Q: The target is NTF2-related export protein from Ditylenchus, possibly just one domain of it.

Target sequence: MSSLAAKRSEDEEICQDASKFMALYNDLADIRRSRIGLIYDADDATLLWNGNVIRGTQEITGFWNALPTTQHELSYMDAHLMDPSSASKNLVVQVMGTVSLGGISRAYNQVLILVSLAGNYKIKSDCMRLLNKIVVL

Starting binder: MERYFSEPYGNVKFKDKEVLRLMLEGIRANAKDMKYKEALIILLEKIIFFAERFGFKEIYKEAEKLLEEVKKR

In silico complex, binder last:
């Protein structure tokens, strides 16, 4: 197997993992919001939501519950191993799309750091920014 | 060392200058508060790679500048 073919296979696996995770994330955020704290790292997790800094899973859940209803439409997602030389399979995930918040749609950019624990991914860092214009990606 | 970004991820989408511009804007905004330097480096190297490939000189310069700032942290 060539070095390039091995890289493509690894990239495909990482993207499949990230895609499944983002589907779960958006379902929780949009539909089952009271449970969204379950996907954040219980030990140390940070949500940076459009300039608001929220630390800890209980506080993050409270913040999500206080937001108007959202609907996220993912347009672009990409994922990378944070450190390819590490046995730890931590991921950097970048997302772009549109989110409806209180009936108003805005483009957003999101970067997540996912840690792999016992075959499950948890969010260590969730950085989301609403952009000032509507973007069709 | 040369970073390679595989074809399945984005060659098609990164041809769109506006998409790449919005990616850079998002990273710049997140860089203010994001502590994970390694993640920022990976994302900026991706933008630089595609900006060079598609000739987006302003995006390239801006991304290189931000990358240098991040590396100094």

A: All structures and binding effects discussed here are computed, and none has been measured.

Q: What does K46R, in the binder's second helix, do?

A: The modelled interface improves, making this mutant the template. Lysine forms a salt bridge with target D78 and hydrogen bonds to target Y76 and H80. Arginine gives up those hydrogen bonds but keeps the bridge and lies against both D78 and H80. Its broad, flat charged group may suit that pair, though the binder also shifts.

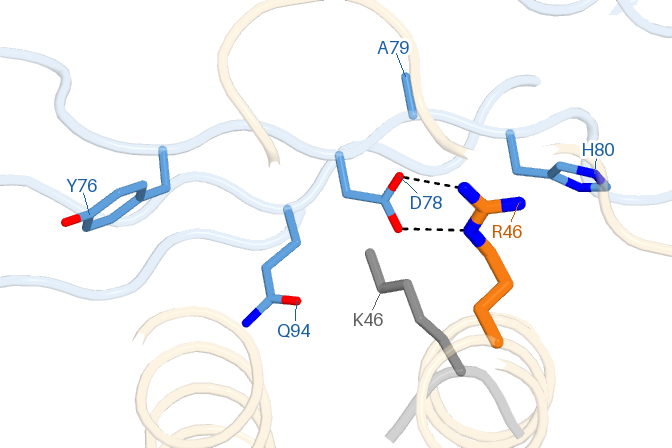
K46R near target Y76, D78 and H80, with the old side chain gray, the new one orange and target residues blue. In every panel, a dashed line is a polar contact in that particular model; a bond that most other predictions lack is treated as absent in the text.

Q: What about V12N, F14K and A39I together?

A: The modelled interface deteriorates sharply, and no reliable pose emerges. In the template, binder V12 rests on target Y76 and M77, F14 on target D78, and A39 on target V92 and I113. Polar loop replacements or crowding at 39 could be responsible.

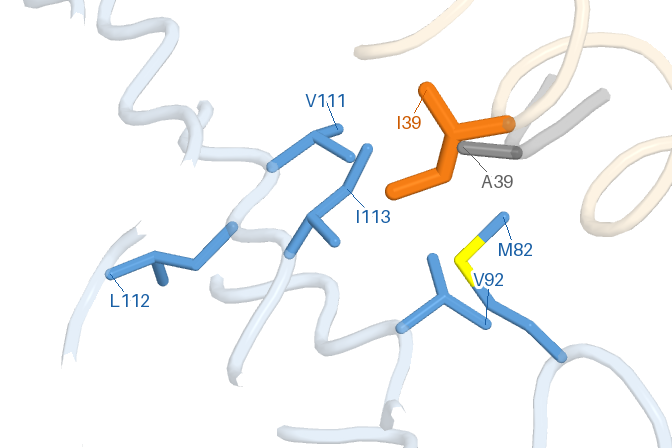
A39I overlaid on the earlier pose, near target V92 and I113.

Q: And I27S, in the first helix?

A: There is a large deterioration in the modelled interface. Isoleucine leans on target Q94, while serine makes no lasting contact. The binder moves and loses backbone hydrogen bonds to target Q94 and N109, suggesting that the larger side chain helps seat this helix.

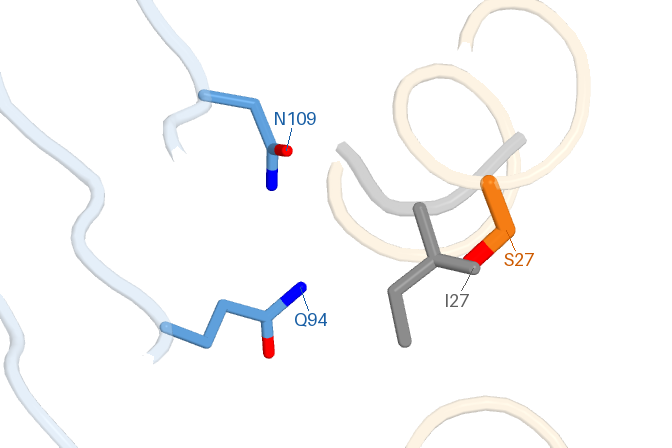
I27S with target Q94 and N109.

Q: How does R46F fare?

A: The modelled interface deteriorates badly. Phenylalanine still lies against target H80 but cannot form arginine's salt bridge with target D78, so the positive charge probably matters.

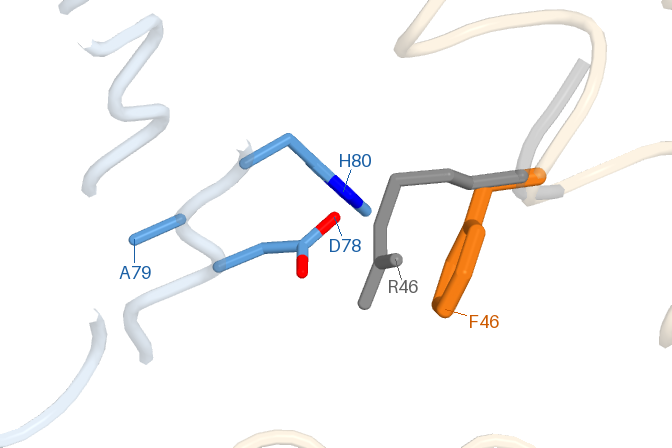
R46F beside target D78 and H80.

Q: What happens with Y4N, V12P and M23Y?

A: The modelled interface is essentially unchanged, and the template stays. At binder position 23, tyrosine keeps methionine's contacts with target Q94 and M96, adds Y76, M77 and D78, and hydrogen bonds to the M77 backbone. Proline loses valine's hold on target Y76 and M77, so gain and loss may cancel. Neither residue at binder position 4 makes steady contact.

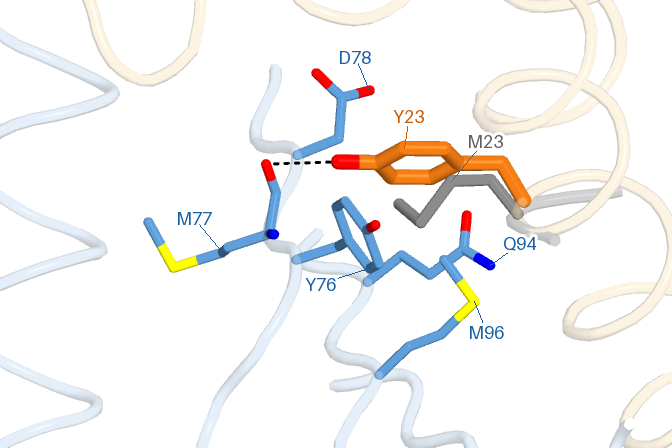
M23Y among target Y76, M77, D78, Q94 and M96.

Q: What does A39S do in the second helix?

A: It makes the modelled interface deteriorate steeply. Serine touches target V92 and I113 just as alanine does, so the contacts alone don't explain it. A hydroxyl may be costly to bury against these hydrophobic residues.

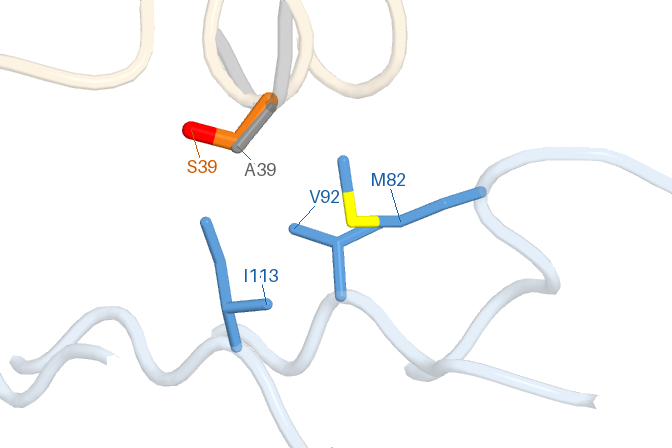
A39S near target M82, V92 and I113.

Q: Suppose V12A, D33S and L43K are combined?

A: The modelled interface holds about level, so none is adopted. Binder A12 only grazes target M77, and S33 loses aspartate's salt bridge with target R129. Binder K43 gives up leucine's contact with target V111 but gains a salt bridge to D78 and a hydrogen bond to Q94, which may compensate.

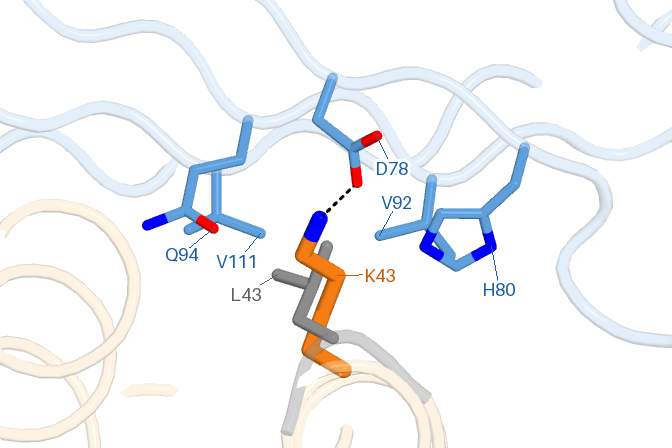
L43K with target D78, H80, V92 and Q94.

Q: And N11Q, in the binder's early loop?

A: The modelled interface deteriorates. Asparagine only brushes target S75 and Y76, and the longer glutamine finds no steady partner. So small a change in contact leaves the cause unclear.

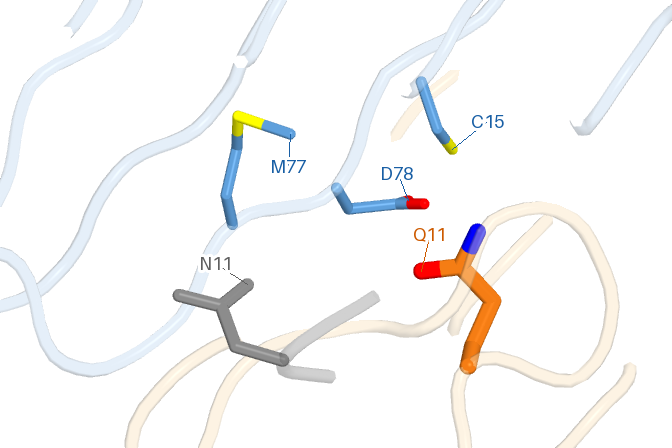
N11Q near target M77 and D78, with the old binder overlaid on the new pose.

Q: What comes of Y9H, K35L and A39W?

A: A major deterioration of the modelled interface follows. Binder H9 keeps tyrosine's contact with target C15 but loses Q16, while L35 removes a positive charge near target R55. Binder W39 leaves target V92 and spreads over M82, I113 and S125. Its neighbours Y36, I42 and L43 each lose a contact, hinting at crowding, though no substitution is isolated.

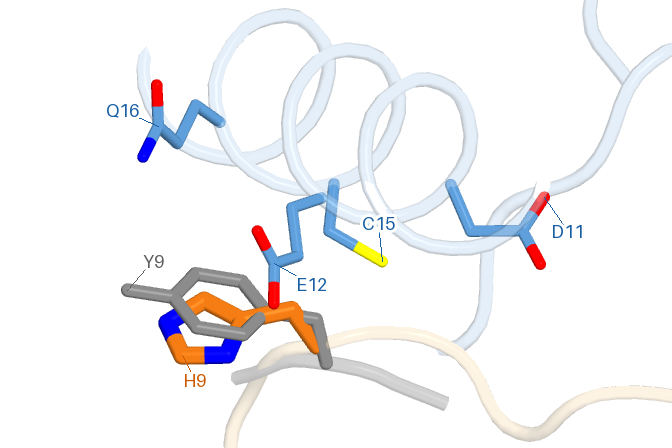
Y9H beside target C15 and Q16.

Q: How about R3I, Y36N and A39F?

A: The modelled interface deteriorates severely, with no trustworthy pose to inspect. Binder R3 has no steady contact in the template, but Y36 covers target I113, K124 and S125. Shrinking that tyrosine, or forcing a ring into alanine's place by target V92, could disrupt this patch.

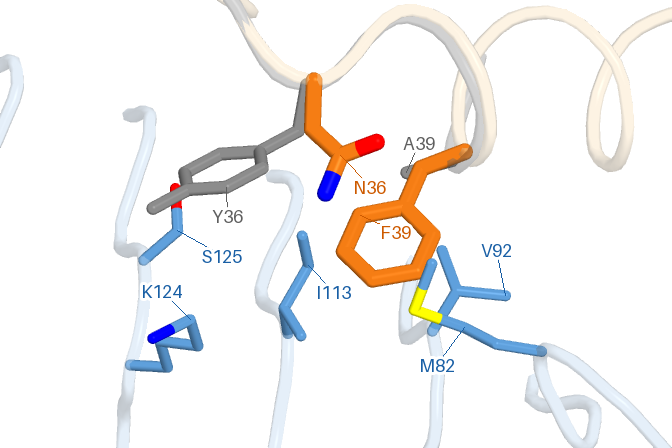
A39F and Y36N overlaid on the earlier pose, near target V92, I113, K124 and S125.

Q: What follows from V12I, L22F and R46E?

A: The modelled interface deteriorates greatly. The binder shifts, I12 loses valine's contacts, and F22 meets target M96 and L131 where leucine met Y76. Binder E46 replaces the salt bridge to target D78 with two neighbouring negative charges. Repulsion is a plausible cause, though the other substitutions may contribute.

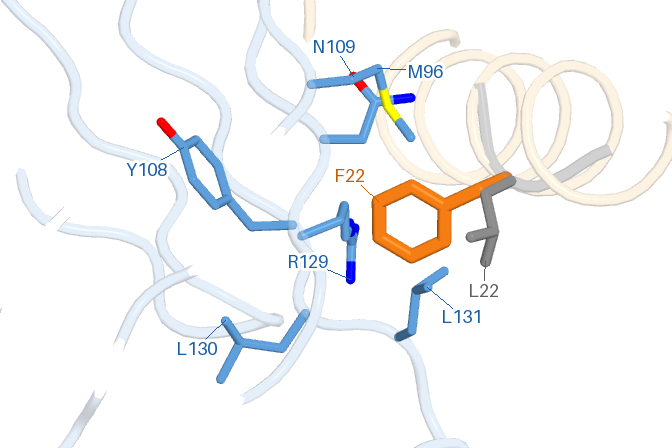
L22F near target M96 and L131, with the old binder overlaid on the new pose.

Q: And M23F, E38K and A39V?

A: With these the modelled interface improves, and all three enter the template. Binder F23 extends methionine's reach from target Q94 and M96 to Y76, M77 and D78. Binder K38 touches target M82 as glutamate did, and V39 keeps target I113 but loses V92. The ring's wider coverage may help, but the pose shifts and credit cannot be divided.

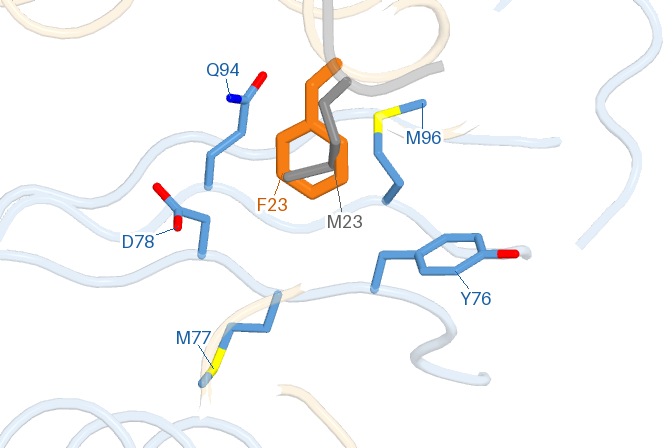
M23F among target Y76, M77, D78, Q94 and M96.

Q: What does Y4H do near the binder's N-terminus?

A: It leaves the modelled interface much the same and is not kept. Either ring merely skims target S75, so little seems to depend on this position.

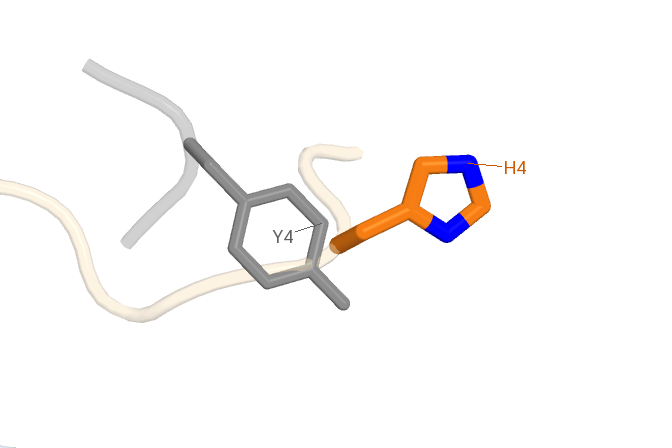
Y4H, with the old binder overlaid on the new pose and no target residue close enough to draw.

Q: What about L22Q, N30A and V39A?

A: The modelled interface improves, and this mutant becomes the template. In a shifted pose, binder Q22 trades leucine's contacts with target Y76 and V135 for M96 and a backbone hydrogen bond to N109. Binder A30 loses asparagine's hydrogen bonds but sits against target V111 and C127. The restored binder A39 meets target M82 and V92 instead of I113. Smaller side chains may let the helices settle better, though their separate effects are unknown.

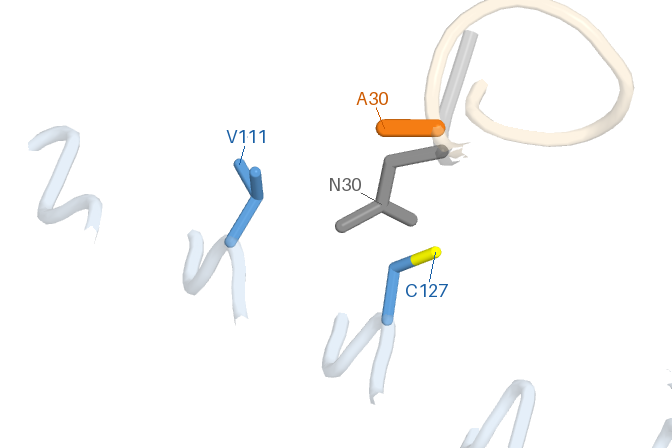
N30A against target V111 and C127, with the old binder overlaid on the new pose.

Q: How does F23L fare?

A: The modelled interface deteriorates substantially. Leucine retains target Q94 and M96 but loses the ring's contacts with Y76 and V95. The binder shifts, and its N11 and V12 also lose contacts, suggesting that phenylalanine supports both the helix and the nearby loop.

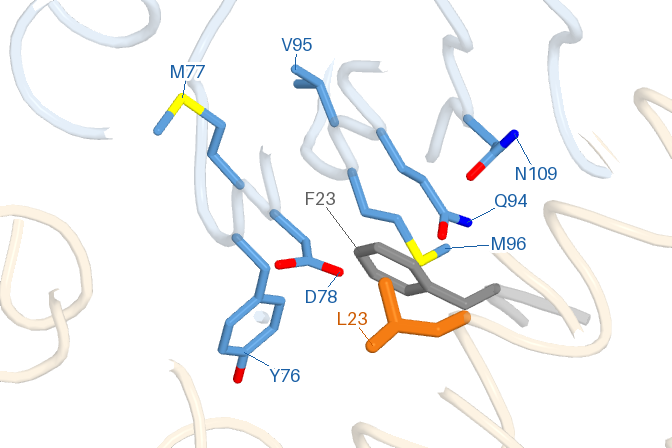
F23L with target Y76, Q94, V95 and M96.

Q: What happens with V12A, A39V and R46L?

A: The modelled interface deteriorates drastically, and the pose becomes too uncertain to read. In the template, binder V12 lies on target Y76 and D78, A39 on target M82 and V92, and R46 engages target D78 and H80. Losing that positive charge is a likely factor, given R46F, but is not isolated here.

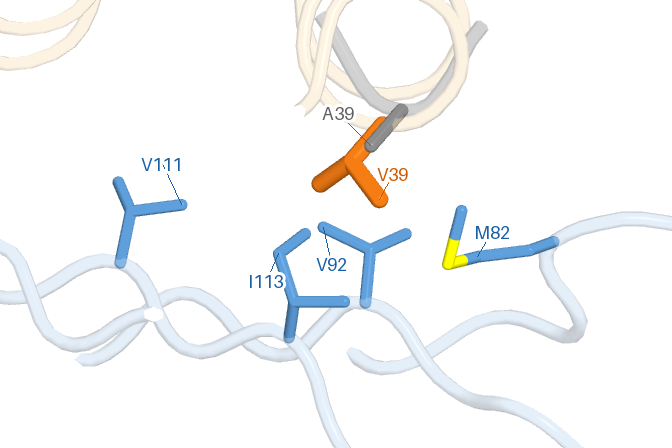
A39V overlaid on the earlier pose, near target M82 and V92.

Q: And V12S, F23H and K35E?

A: Here the modelled interface deteriorates. Binder S12 loses valine's packing and its backbone hydrogen bond to target M77. Binder H23 still reaches target Y76 and M96 but no longer packs against Q94 or V95. Binder E35 gains a salt bridge to target R55 where lysine had no steady partner, apparently too little to offset the losses as the pose shifts.

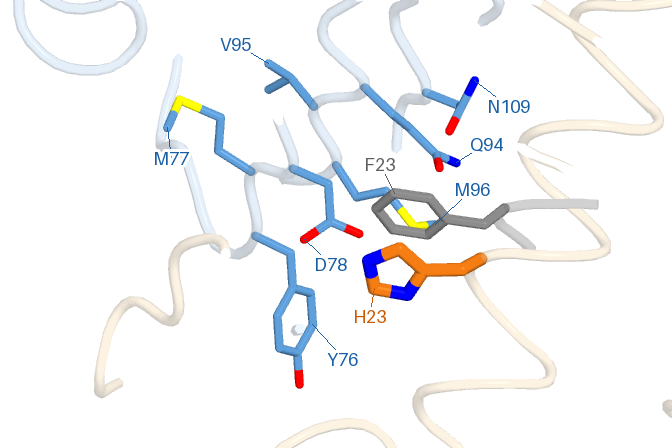
F23H among target Y76, Q94, V95 and M96.

Q: Which design comes out best overall?

A: It is the template carrying L22Q, F23 in place of methionine, N30A, E38K and K46R. Its modelled interface is greatly improved over the start and is predicted with confidence.

Final binder: MERYFSEPYGNVKFKDKEVLRQFLEGIRAAAKDMKYKKALIILLERIIFFAERFGFKEIYKEAEKLLEEVKKR

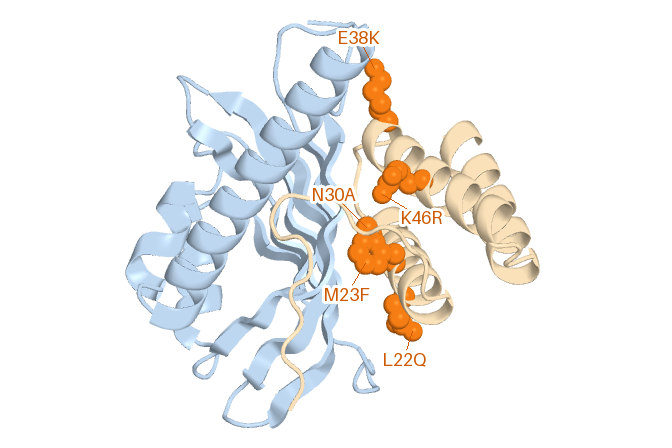
The final complex, with the target pale blue, the binder pale orange and side chains that differ from the start as orange spheres.

Q: What does this target want from a binder?

A: The predictions favor a positive charge at binder position 46, preferably arginine, facing target D78 and H80. They favor phenylalanine at 23, spanning target Y76, Q94, V95 and M96, and isoleucine at 27 against Q94. Position 39 seems to suit a small nonpolar side chain near target M82 and V92, with alanine best supported.

Around these, binder A30, M34, Y36, I42 and L43 cover a largely hydrophobic surface including target M82, V92, V111, I113 and C127. Binder N11 and V12 hydrogen bond to the target backbone at A79 and M77, and K38 pairs with target D83, though the evidence for each residue is thinner.

The predictions argue against serine at binder position 27 or 39, leucine at 23, glutamine at 11 and losing the positive charge at 46. Bulky side chains at 39 also look risky, although they appear only alongside other substitutions.